Tutorial: Reading a Nanobody Interface on a Bacterial Tyrosine Phosphatase, One Mutation at a Time

The target is a bacterial protein-tyrosine-phosphatase, an enzyme that removes phosphate groups from tyrosine residues. The binder is a nanobody, a single antibody domain that usually contacts its target through three loops, CDR1, CDR2 and CDR3. Residues are numbered sequentially along each chain, not by an antibody scheme. The structures here are predicted, and the outcomes are computed from those predicted interfaces; nothing has been measured.

Target sequence: MTEKKHRILFVCMGNICRSPTAEGLLIEKVNAENTSLKYEIDSCGTHDYHLGHPPDARSQEAAAQRGIDLSDLRSRKIRSSDFEYFDLILVMDNLNRENLMHLCPDDHKYKIKLMLDYLPGHSLDEVPDPYYGGDRGFEEVLDILEEAIEALYEDLC

Starting nanobody sequence: QVQLVESGGGSVQAGGSLRLSCAASGSDDIIFDMGWYRQAPGKQRELVAAISIVGAPYYADFVKGRFTISRDNAKNTVYLQMNSLKPEDTAVYYCKAEVINPDSYYGLTDYWGQGTQVTVSS

The two are predicted to dock like this:
Amino acid sequence: MTEKKHRILFVCMGNICRSPTAEGLLIEKVNAENTSLKYEIDSCGTHDYHLGHPPDARSQEAAAQRGIDLSDLRSRKIRSSDFEYFDLILVMDNLNRENLMHLCPDDHKYKIKLMLDYLPGHSLDEVPDPYYGGDRGFEEVLDILEEAIEALYEDLC
Amino acid sequence: QVQLVESGGGSVQAGGSLRLSCAASGSDDIIFDMGWYRQAPGKQRELVAAISIVGAPYYADFVKGRFTISRDNAKNTVYLQMNSLKPEDTAVYYCKAEVINPDSYYGLTDYWGQGTQVTVSS
């Protein structure tokens, strides 16, 4: 018996704020729905400036207040093999998308979509980068990603 | 082969400014990322700032708004505007370019410049 998995990769620049948060949220969603065996979920960055580091402490704190534990996640850079392996590659903003378009083979570019394409009525088109901002930015990222992950999950079902 | 030539280093008093430039030549390959690293005597080389082909900058925490990185893709040149320089900024500054290798499924190859000395006196 074989069932096709949904192989989903979340991408931002450093893989310490937005993309690990999205990974953690979807992991918790599929666990809560008892559907985890149908999914393979990962995250990475377009760059390796934080390679091997856990998520930003501010992202971890914001996620933990909502019951999401990100502490075991580690930053990695996107690999050329990721474009073939994953079915869906979800980027946080247009700069992430444009960076990946330079690295992705043409026949896999169709897999790359903006995370907020799942929220077409939302006032924002992109998940804002909280890294250089104040603490409120991390709560805003959590709010947006929770909504987007719910919509993503419903679409995959 | 990509060659990187840095310029703009020199000596300046604390609080002063310098502008570094690094031009890449010798290949038509696409340069994905360009950036600046520095190394003071007895220390490991550390990232200062980097900027991708799409203009997305990244700064090390110690920069804290004092430096600005920019890039001219038509000239394959990266710039580092360094303001409010401190004696602690004294180092050899190295240019780095990550070049897309089309023959290895969009792999990246790193190239380094020879470095330019920046000296900040009190």

In the starting model, the nanobody sits across a helical surface and its neighboring loops. From CDR1, Phe32 rests against the target's His47, Asn99, His102 and Leu103, while Asp33 hydrogen-bonds to the target's His47 and Tyr49. From CDR2, Ser52 hydrogen-bonds to the target's Asn99, Ile53 covers its His102, and Val54 lies against its Leu95, Glu98 and Asn99. Ala50 and the framework residue Leu47 both touch the target's Tyr49. Tyr58 packs against the target's Met13, Tyr49 and His50, with a hydrogen bond to His50. At the edge, the binder's Tyr59 backbone and Asp61 hydrogen-bond to the target's Tyr132 and Tyr131. From CDR3, Glu98 forms a salt bridge with the target's Lys77 but also lies near its like-charged Asp48. Ile100 and Tyr106 complete the contact around the target's Leu103.

Each step below mutates the running best, meaning the best design found so far. A mutation is carried forward only if the new design outperforms it in silico.

1. The first mutation is Ile100→Leu in CDR3. It underperforms the starting design in silico, so Ile100 stays. Ile100 packs against the target's His102 and Leu103; with leucine, the model no longer settles on a reliable placement. Both side chains are greasy and similar in size, so the difference may lie in their shape, since isoleucine branches closer to the backbone.

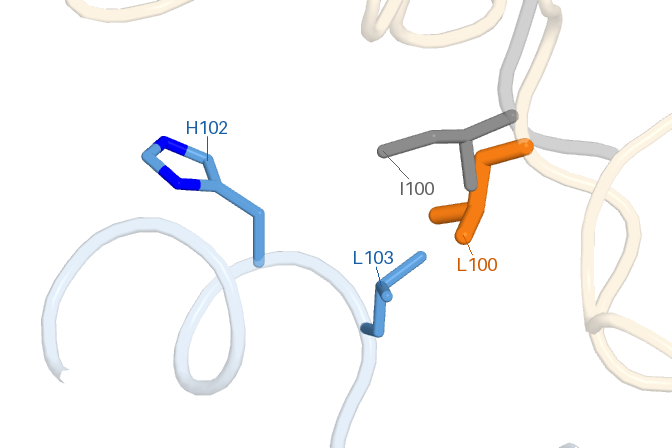
Ile100→Leu beside the target's His102 and Leu103, with the old side chain in gray, the new one in orange and the target's residues in blue. The close-ups each come from a single predicted structure, whose polar contacts are dashed; the discussion ignores those that don't recur across predictions.

2. Next comes Asp33→Asn in CDR1. This design also underperforms the running best in silico, and Asp33 is kept. The aspartate hydrogen-bonds to the target's His47 and Tyr49, whereas the asparagine version has no dependable predicted pose. Asparagine is close to aspartate in size and still polar, so the missing negative charge is a possible cause.

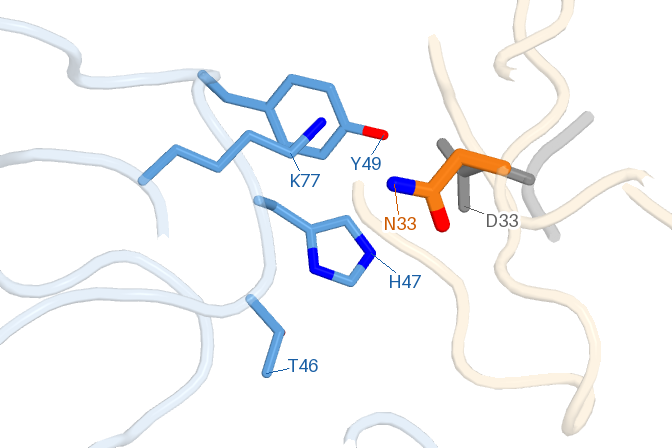
Asp33→Asn near the target's Thr46, His47, Tyr49 and Lys77.

3. Ser52→Thr/Ile53→Asp/Leu108→Met changes two CDR2 residues and one in CDR3. In silico, the trio underperforms by a wide margin, and the running best is unchanged. Ser52 had hydrogen-bonded to the target's Asn99, Ile53 had covered its His102, and Leu108 had only light contact with its Lys77 and Leu103. Now the placement of the whole complex is uncertain. Swapping greasy Ile53 for a charged aspartate may contribute, but the three changes cannot be separated.

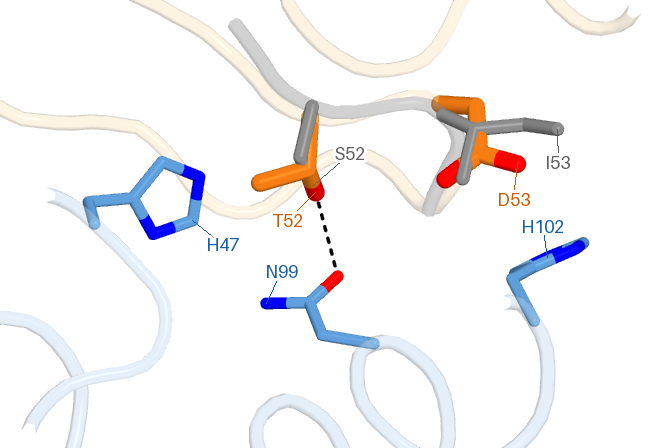
Ser52→Thr and Ile53→Asp near the target's His47, Asn99 and His102.

4. Ile53→Phe/Ala56→Leu/Leu108→Thr enlarges two CDR2 side chains and makes one in CDR3 more polar. The combination falls far behind the running best in silico and is dropped. Ile53 again loses its defined packing on the target's His102. Ala56 had merely grazed the target's Leu95, and Leu108 its Lys77 and Leu103. The prediction offers no firm pose for the new side chains. Extra bulk in CDR2 may be hard to fit, though the test does not show which mutation matters most.

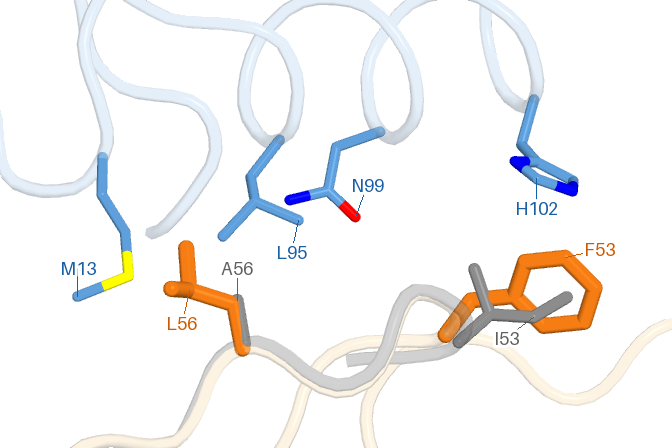
Ile53→Phe and Ala56→Leu, laid onto the earlier design's pose, near the target's Met13, Leu95, Asn99 and His102.

5. Ile30→Asp/Phe32→Tyr/Tyr58→Phe alters two CDR1 residues and one in CDR2. Together they outperform the running best in silico, and all three are carried forward. Tyr32 keeps the packing of Phe32 on the target's His47, Asn99, His102 and Leu103. Phe58 still packs on the target's Tyr49 but gives up Tyr58's contacts with Met13 and His50. Residue 30 has no steady target contact before or after. Elsewhere, the hydrogen bonds from Ser52 to the target's Asn99 and from the Tyr59 backbone to its Tyr132 disappear, while CDR3 gains backbone hydrogen bonds to the target's Ser80 and Tyr105 packs on its Arg79. The new CDR3 contacts may offset the losses, but the gain belongs to the set, not to any one mutation.

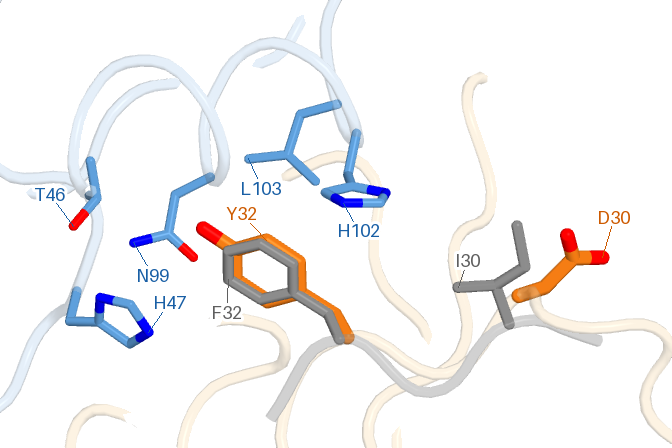
Ile30→Asp and Phe32→Tyr near the target's Thr46, His47, Asn99, His102 and Leu103.

6. Tyr32→Leu/Ser52→Ala/Tyr105→Gly trims one side chain in each CDR. The result underperforms by a large margin in silico, so the running best stands. Tyr32 had packed on four target residues, and Ser52 had only brushed the target's His47 and Asn99. Tyr105 had packed on the target's Arg79, with its backbone hydrogen-bonded to Ser80. After the changes, no pose can be trusted. Losing two aromatic side chains at once is a likely factor, although their effects are not isolated.

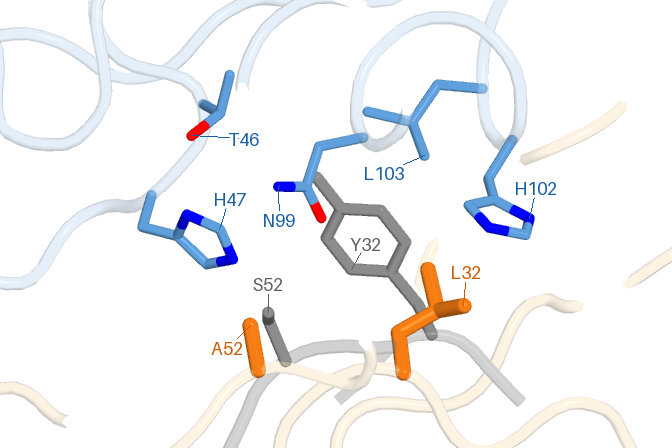
Tyr32→Leu and Ser52→Ala near the target's Thr46, His47, Asn99, His102 and Leu103.

7. Tyr32→Lys/Phe58→Asn replaces an aromatic residue in CDR1 and another in CDR2. Measured against the running best, the pair does far worse in silico and is not kept. Tyr32 had lain against the target's His47, Asn99, His102 and Leu103, and Phe58 against its Tyr49. Neither replacement has a well-defined predicted position. Both are polar and non-aromatic, which probably suits these packed sites poorly.

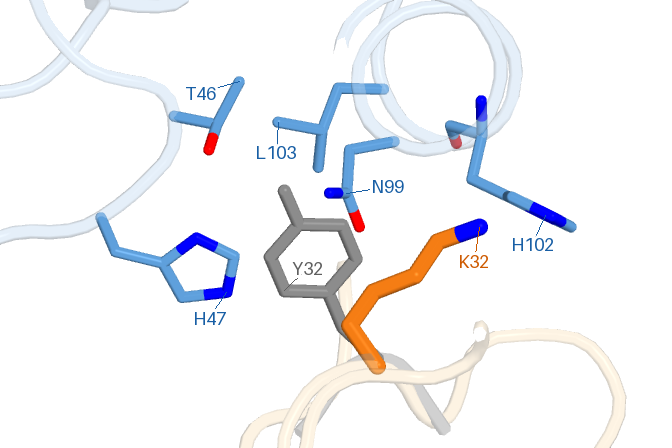
Tyr32→Lys, laid onto the earlier design's pose, near the target's Thr46, His47, Asn99, His102 and Leu103.

8. Asp33→Ser returns to the CDR1 position tested in step 2. On its own, this mutation outperforms the running best in silico, so Ser33 is carried forward. Asp33 had hydrogen-bonded to the target's His47 and Tyr49; Ser33 makes only light contact with both. The local contacts therefore do not explain the improvement. Serine is smaller than either aspartate or asparagine, and that may ease the fit here.

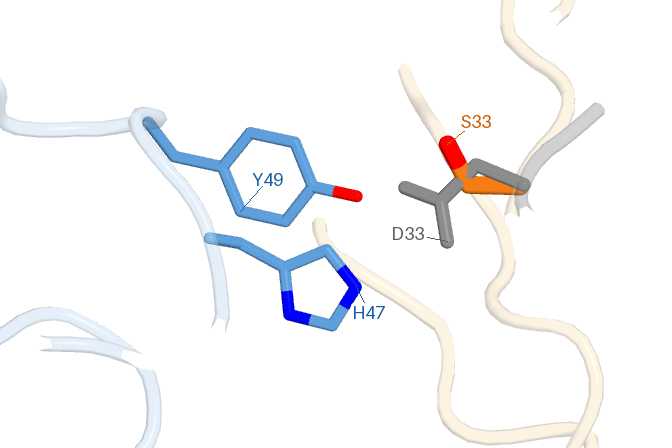
Asp33→Ser beside the target's His47 and Tyr49.

9. Ala50→Leu/Tyr105→Lys/Tyr106→Leu combines a larger CDR2 side chain with two aromatic losses in CDR3. It trails the running best by a wide margin in silico, and none of the three is kept. This time the pose remains readable. Leu50 touches the target's His47 as well as Tyr49, and Ser52 also gains packing on His47. Lys105 keeps a backbone hydrogen bond to the target's Ser80 but loses the packing on Arg79, while Leu106 keeps Arg79 and loses Lys77. Backbone hydrogen bonds from Ser104 and Gly107 to the target's Ser80 vanish too. Placing a positive lysine near the target's positive Arg79 may be unfavorable, but the mutations are not tested separately.

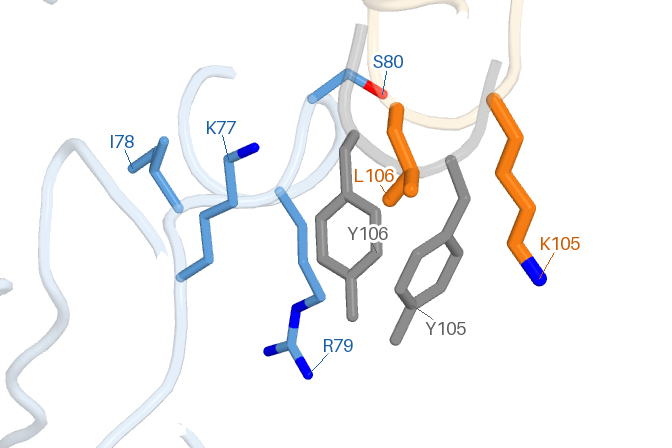
Tyr105→Lys and Tyr106→Leu near the target's Lys77, Ile78, Arg79 and Ser80.

10. Tyr32→Val/Ala50→Tyr/Leu108→Ser touches all three CDRs. In silico, this set is far weaker than the running best, which remains in place. In the running best, the Tyr32 side chain hydrogen-bonds to the target's Thr46 backbone and packs on its His47, Asn99 and Leu103. Ala50 rests on the target's Tyr49, and Leu108 on its Leu103. The altered design has no clear predicted arrangement. Valine cannot supply tyrosine's hydroxyl or ring, a probable handicap, but the other two changes may also matter.

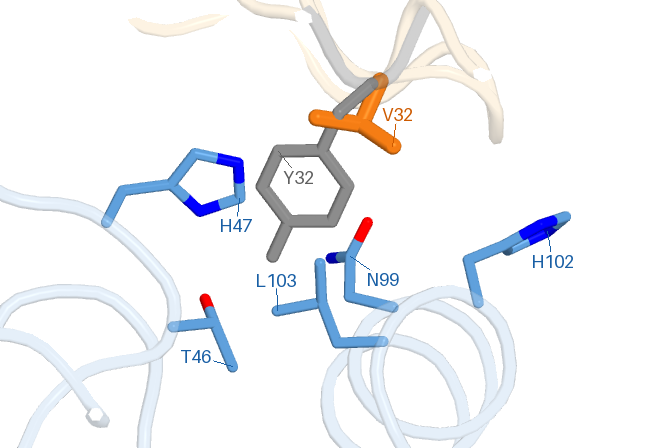
Tyr32→Val, laid onto the earlier design's pose, near the target's Thr46, His47, Asn99, His102 and Leu103.

11. Tyr32→Asp tests the same CDR1 position alone. The mutation underperforms heavily in silico, and Tyr32 is retained. Asp32 hydrogen-bonds to the target's His102 and packs on it, but the contacts with Thr46, His47, Asn99 and Leu103 are gone. Ser33 gains a hydrogen bond to the target's His47, while Val54 loses its packing on Asn99. The small charged side chain probably cannot replace the broad contact of an aromatic ring.

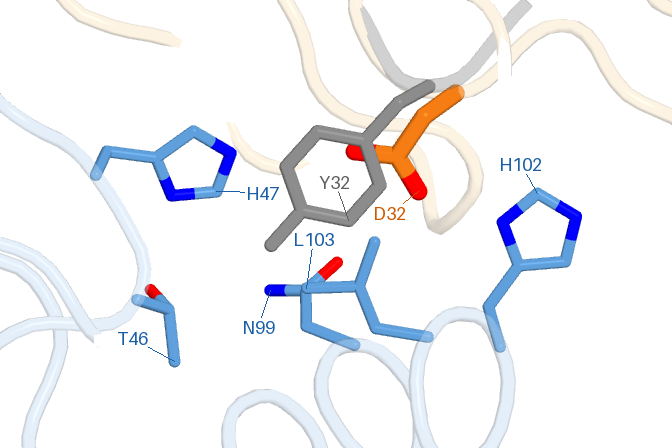
Tyr32→Asp near the target's Thr46, His47, Asn99, His102 and Leu103.

12. Ser52→Asp/Tyr105→Asn pairs a new charge in CDR2 with a smaller polar residue in CDR3. The pair outperforms the running best in silico, and both mutations are carried forward. Ser52 had barely met the target's His47 and Asn99; Asp52 hydrogen-bonds to both and packs on His47. Asn105 gives up the contacts with Arg79 and Ser80 that Tyr105 made, keeping only light touches on Ser80 and Pro105. Tyr106 moves from the target's Lys77 and Arg79 to Leu103, where Ile100 also gains packing. The new polar contacts of Asp52 are a plausible source of the gain, but the share due to Asn105 is unknown.

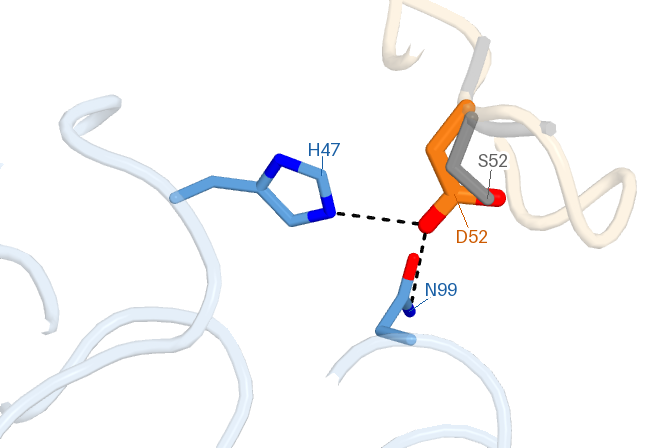
Ser52→Asp beside the target's His47 and Asn99.

13. Ile53→Pro is a single mutation in CDR2. It drops far below the running best in silico, so Ile53 remains. Isoleucine packs on the target's His102; with proline, the predicted pose is no longer dependable. Proline is greasy too, so its rigid backbone is a likely problem in this loop.

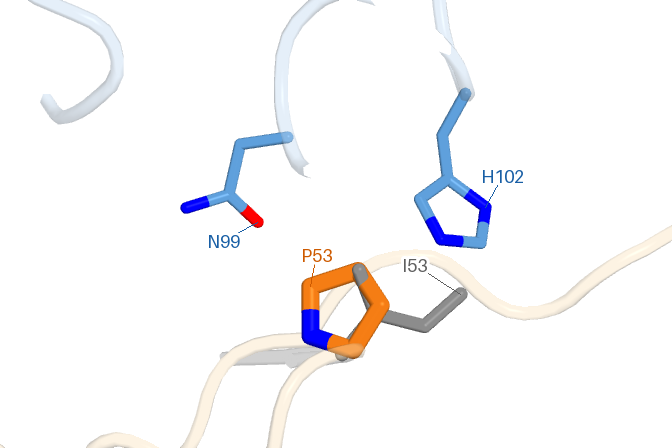
Ile53→Pro near the target's Asn99 and His102.

14. Tyr32→His/Asp52→Leu/Tyr59→Ile changes one CDR1 residue and two in CDR2. The running best outperforms this version by a wide margin in silico and is left as it was. Tyr32 loses its defined contacts around the target's His47, and Asp52 its hydrogen bonds to His47 and Asn99. Tyr59 had only skimmed the target's Tyr132. No placement is predicted with confidence. Leucine cannot make the side-chain hydrogen bonds of Asp52, which may be part of the cause.

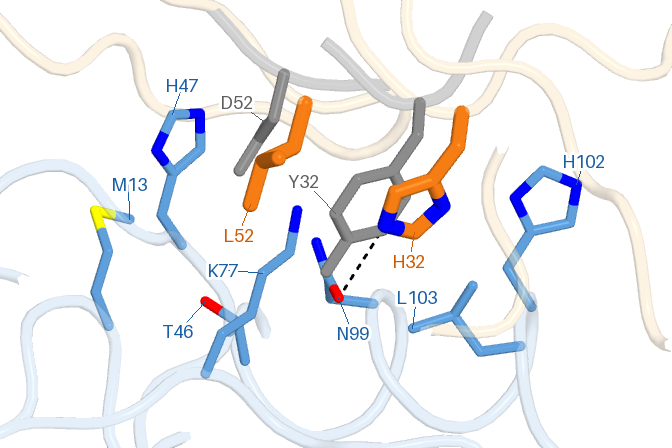
Tyr32→His and Asp52→Leu near the target's Met13, Thr46, His47, Lys77, Asn99, His102 and Leu103.

15. Tyr32→Ile/Val54→Lys alters CDR1 and CDR2. Both are rejected, since the design does far worse than the running best in silico. Besides the contacts of Tyr32, the change disturbs Val54, which packs on the target's Leu95, Glu98 and Asn99. The model cannot place the new pair reliably. Isoleucine is greasy but lacks an aromatic ring and a hydroxyl, a likely weakness at position 32; the effect of Lys54 remains unresolved.

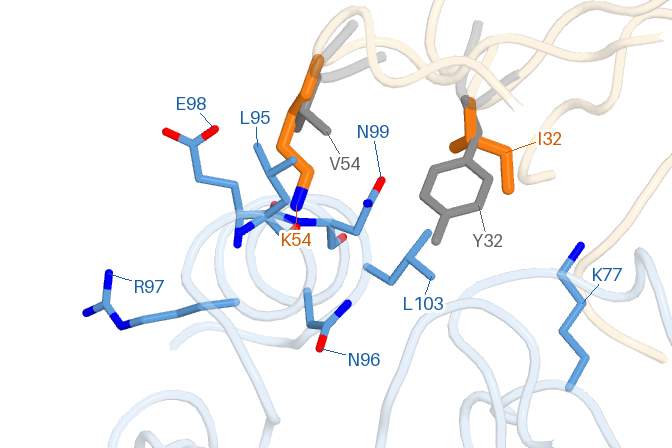
Tyr32→Ile and Val54→Lys, laid onto the earlier design's pose, near the target's Leu95, Glu98, Asn99 and Leu103.

16. Glu98→Tyr replaces a charged CDR3 residue with an aromatic one. Alone, it underperforms by a large margin in silico, and Glu98 is kept. The glutamate forms a salt bridge with the target's Lys77, despite lying near the like-charged Asp48. With tyrosine, the predicted pose becomes unreliable. Tyrosine is normally uncharged and cannot form that salt bridge, which probably outweighs any relief from Asp48.

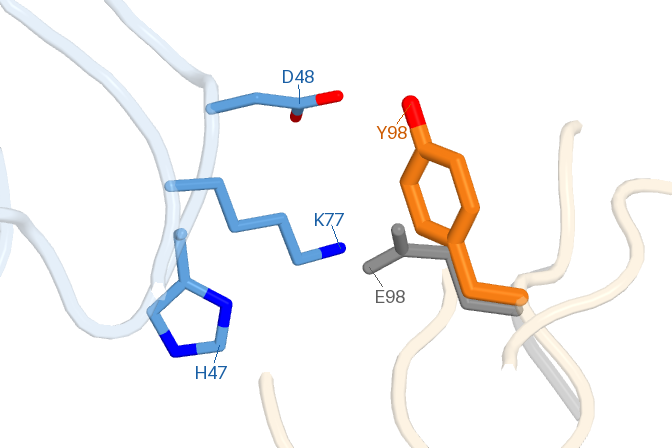
Glu98→Tyr, laid onto the earlier design's pose, near the target's His47, Asp48 and Lys77.

The overall best is the design from step 12. It carries Ile30→Asp/Phe32→Tyr/Asp33→Ser/Ser52→Asp/Tyr58→Phe/Tyr105→Asn and outperforms the starting nanobody by a large margin in silico, with a confidently predicted interface. Whether it binds in reality is unknown.

Final nanobody sequence: QVQLVESGGGSVQAGGSLRLSCAASGSDDDIYSMGWYRQAPGKQRELVAAIDIVGAPFYADFVKGRFTISRDNAKNTVYLQMNSLKPEDTAVYYCKAEVINPDSNYGLTDYWGQGTQVTVSS

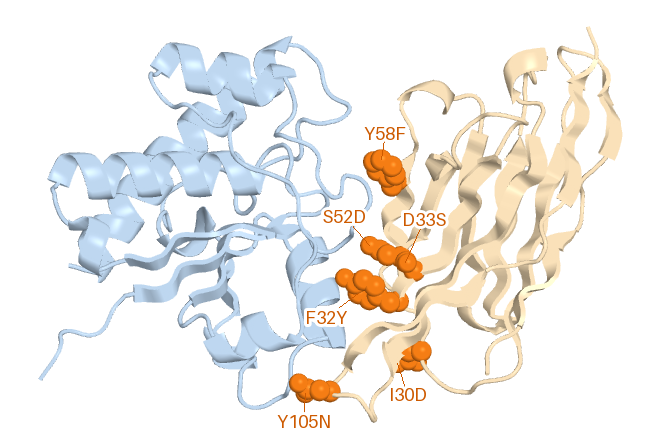
The whole final complex, with the target in pale blue, the nanobody in pale orange and the side chains that differ from the start shown as orange spheres.

What this target wants from a binder, as far as the predictions show, is an aromatic and greasy core edged by well-placed polar groups. At position 32 they favor tyrosine, which packs on the target's His47, Asn99 and Leu103 and hydrogen-bonds to the Thr46 backbone. Aspartate fails there alone, and leucine, lysine, valine, histidine and isoleucine all appear in losing combinations. Position 33 favors small serine over aspartate, though its contacts do not say why.

In CDR2, aspartate at 52 looks useful for reaching the target's His47 and Asn99, although it arrived together with Asn105. Isoleucine at 53 suits the target's His102: proline fails alone, and aspartate and phenylalanine fail in company. Keeping Val54 greasy, Ala50 small and residue 58 aromatic is sensible but less certain, because their replacements were tested only in combinations.

In CDR3, the predictions favor keeping Glu98 for the target's Lys77 and Ile100 for its His102 and Leu103; even leucine is a step down at 100. Tyr106 and Leu108 also pack near the target's Leu103, and changes to them appear only in losing sets. The main things to avoid are charge or lost aromaticity at position 32, proline at 53, and loss of the negative charge at 98.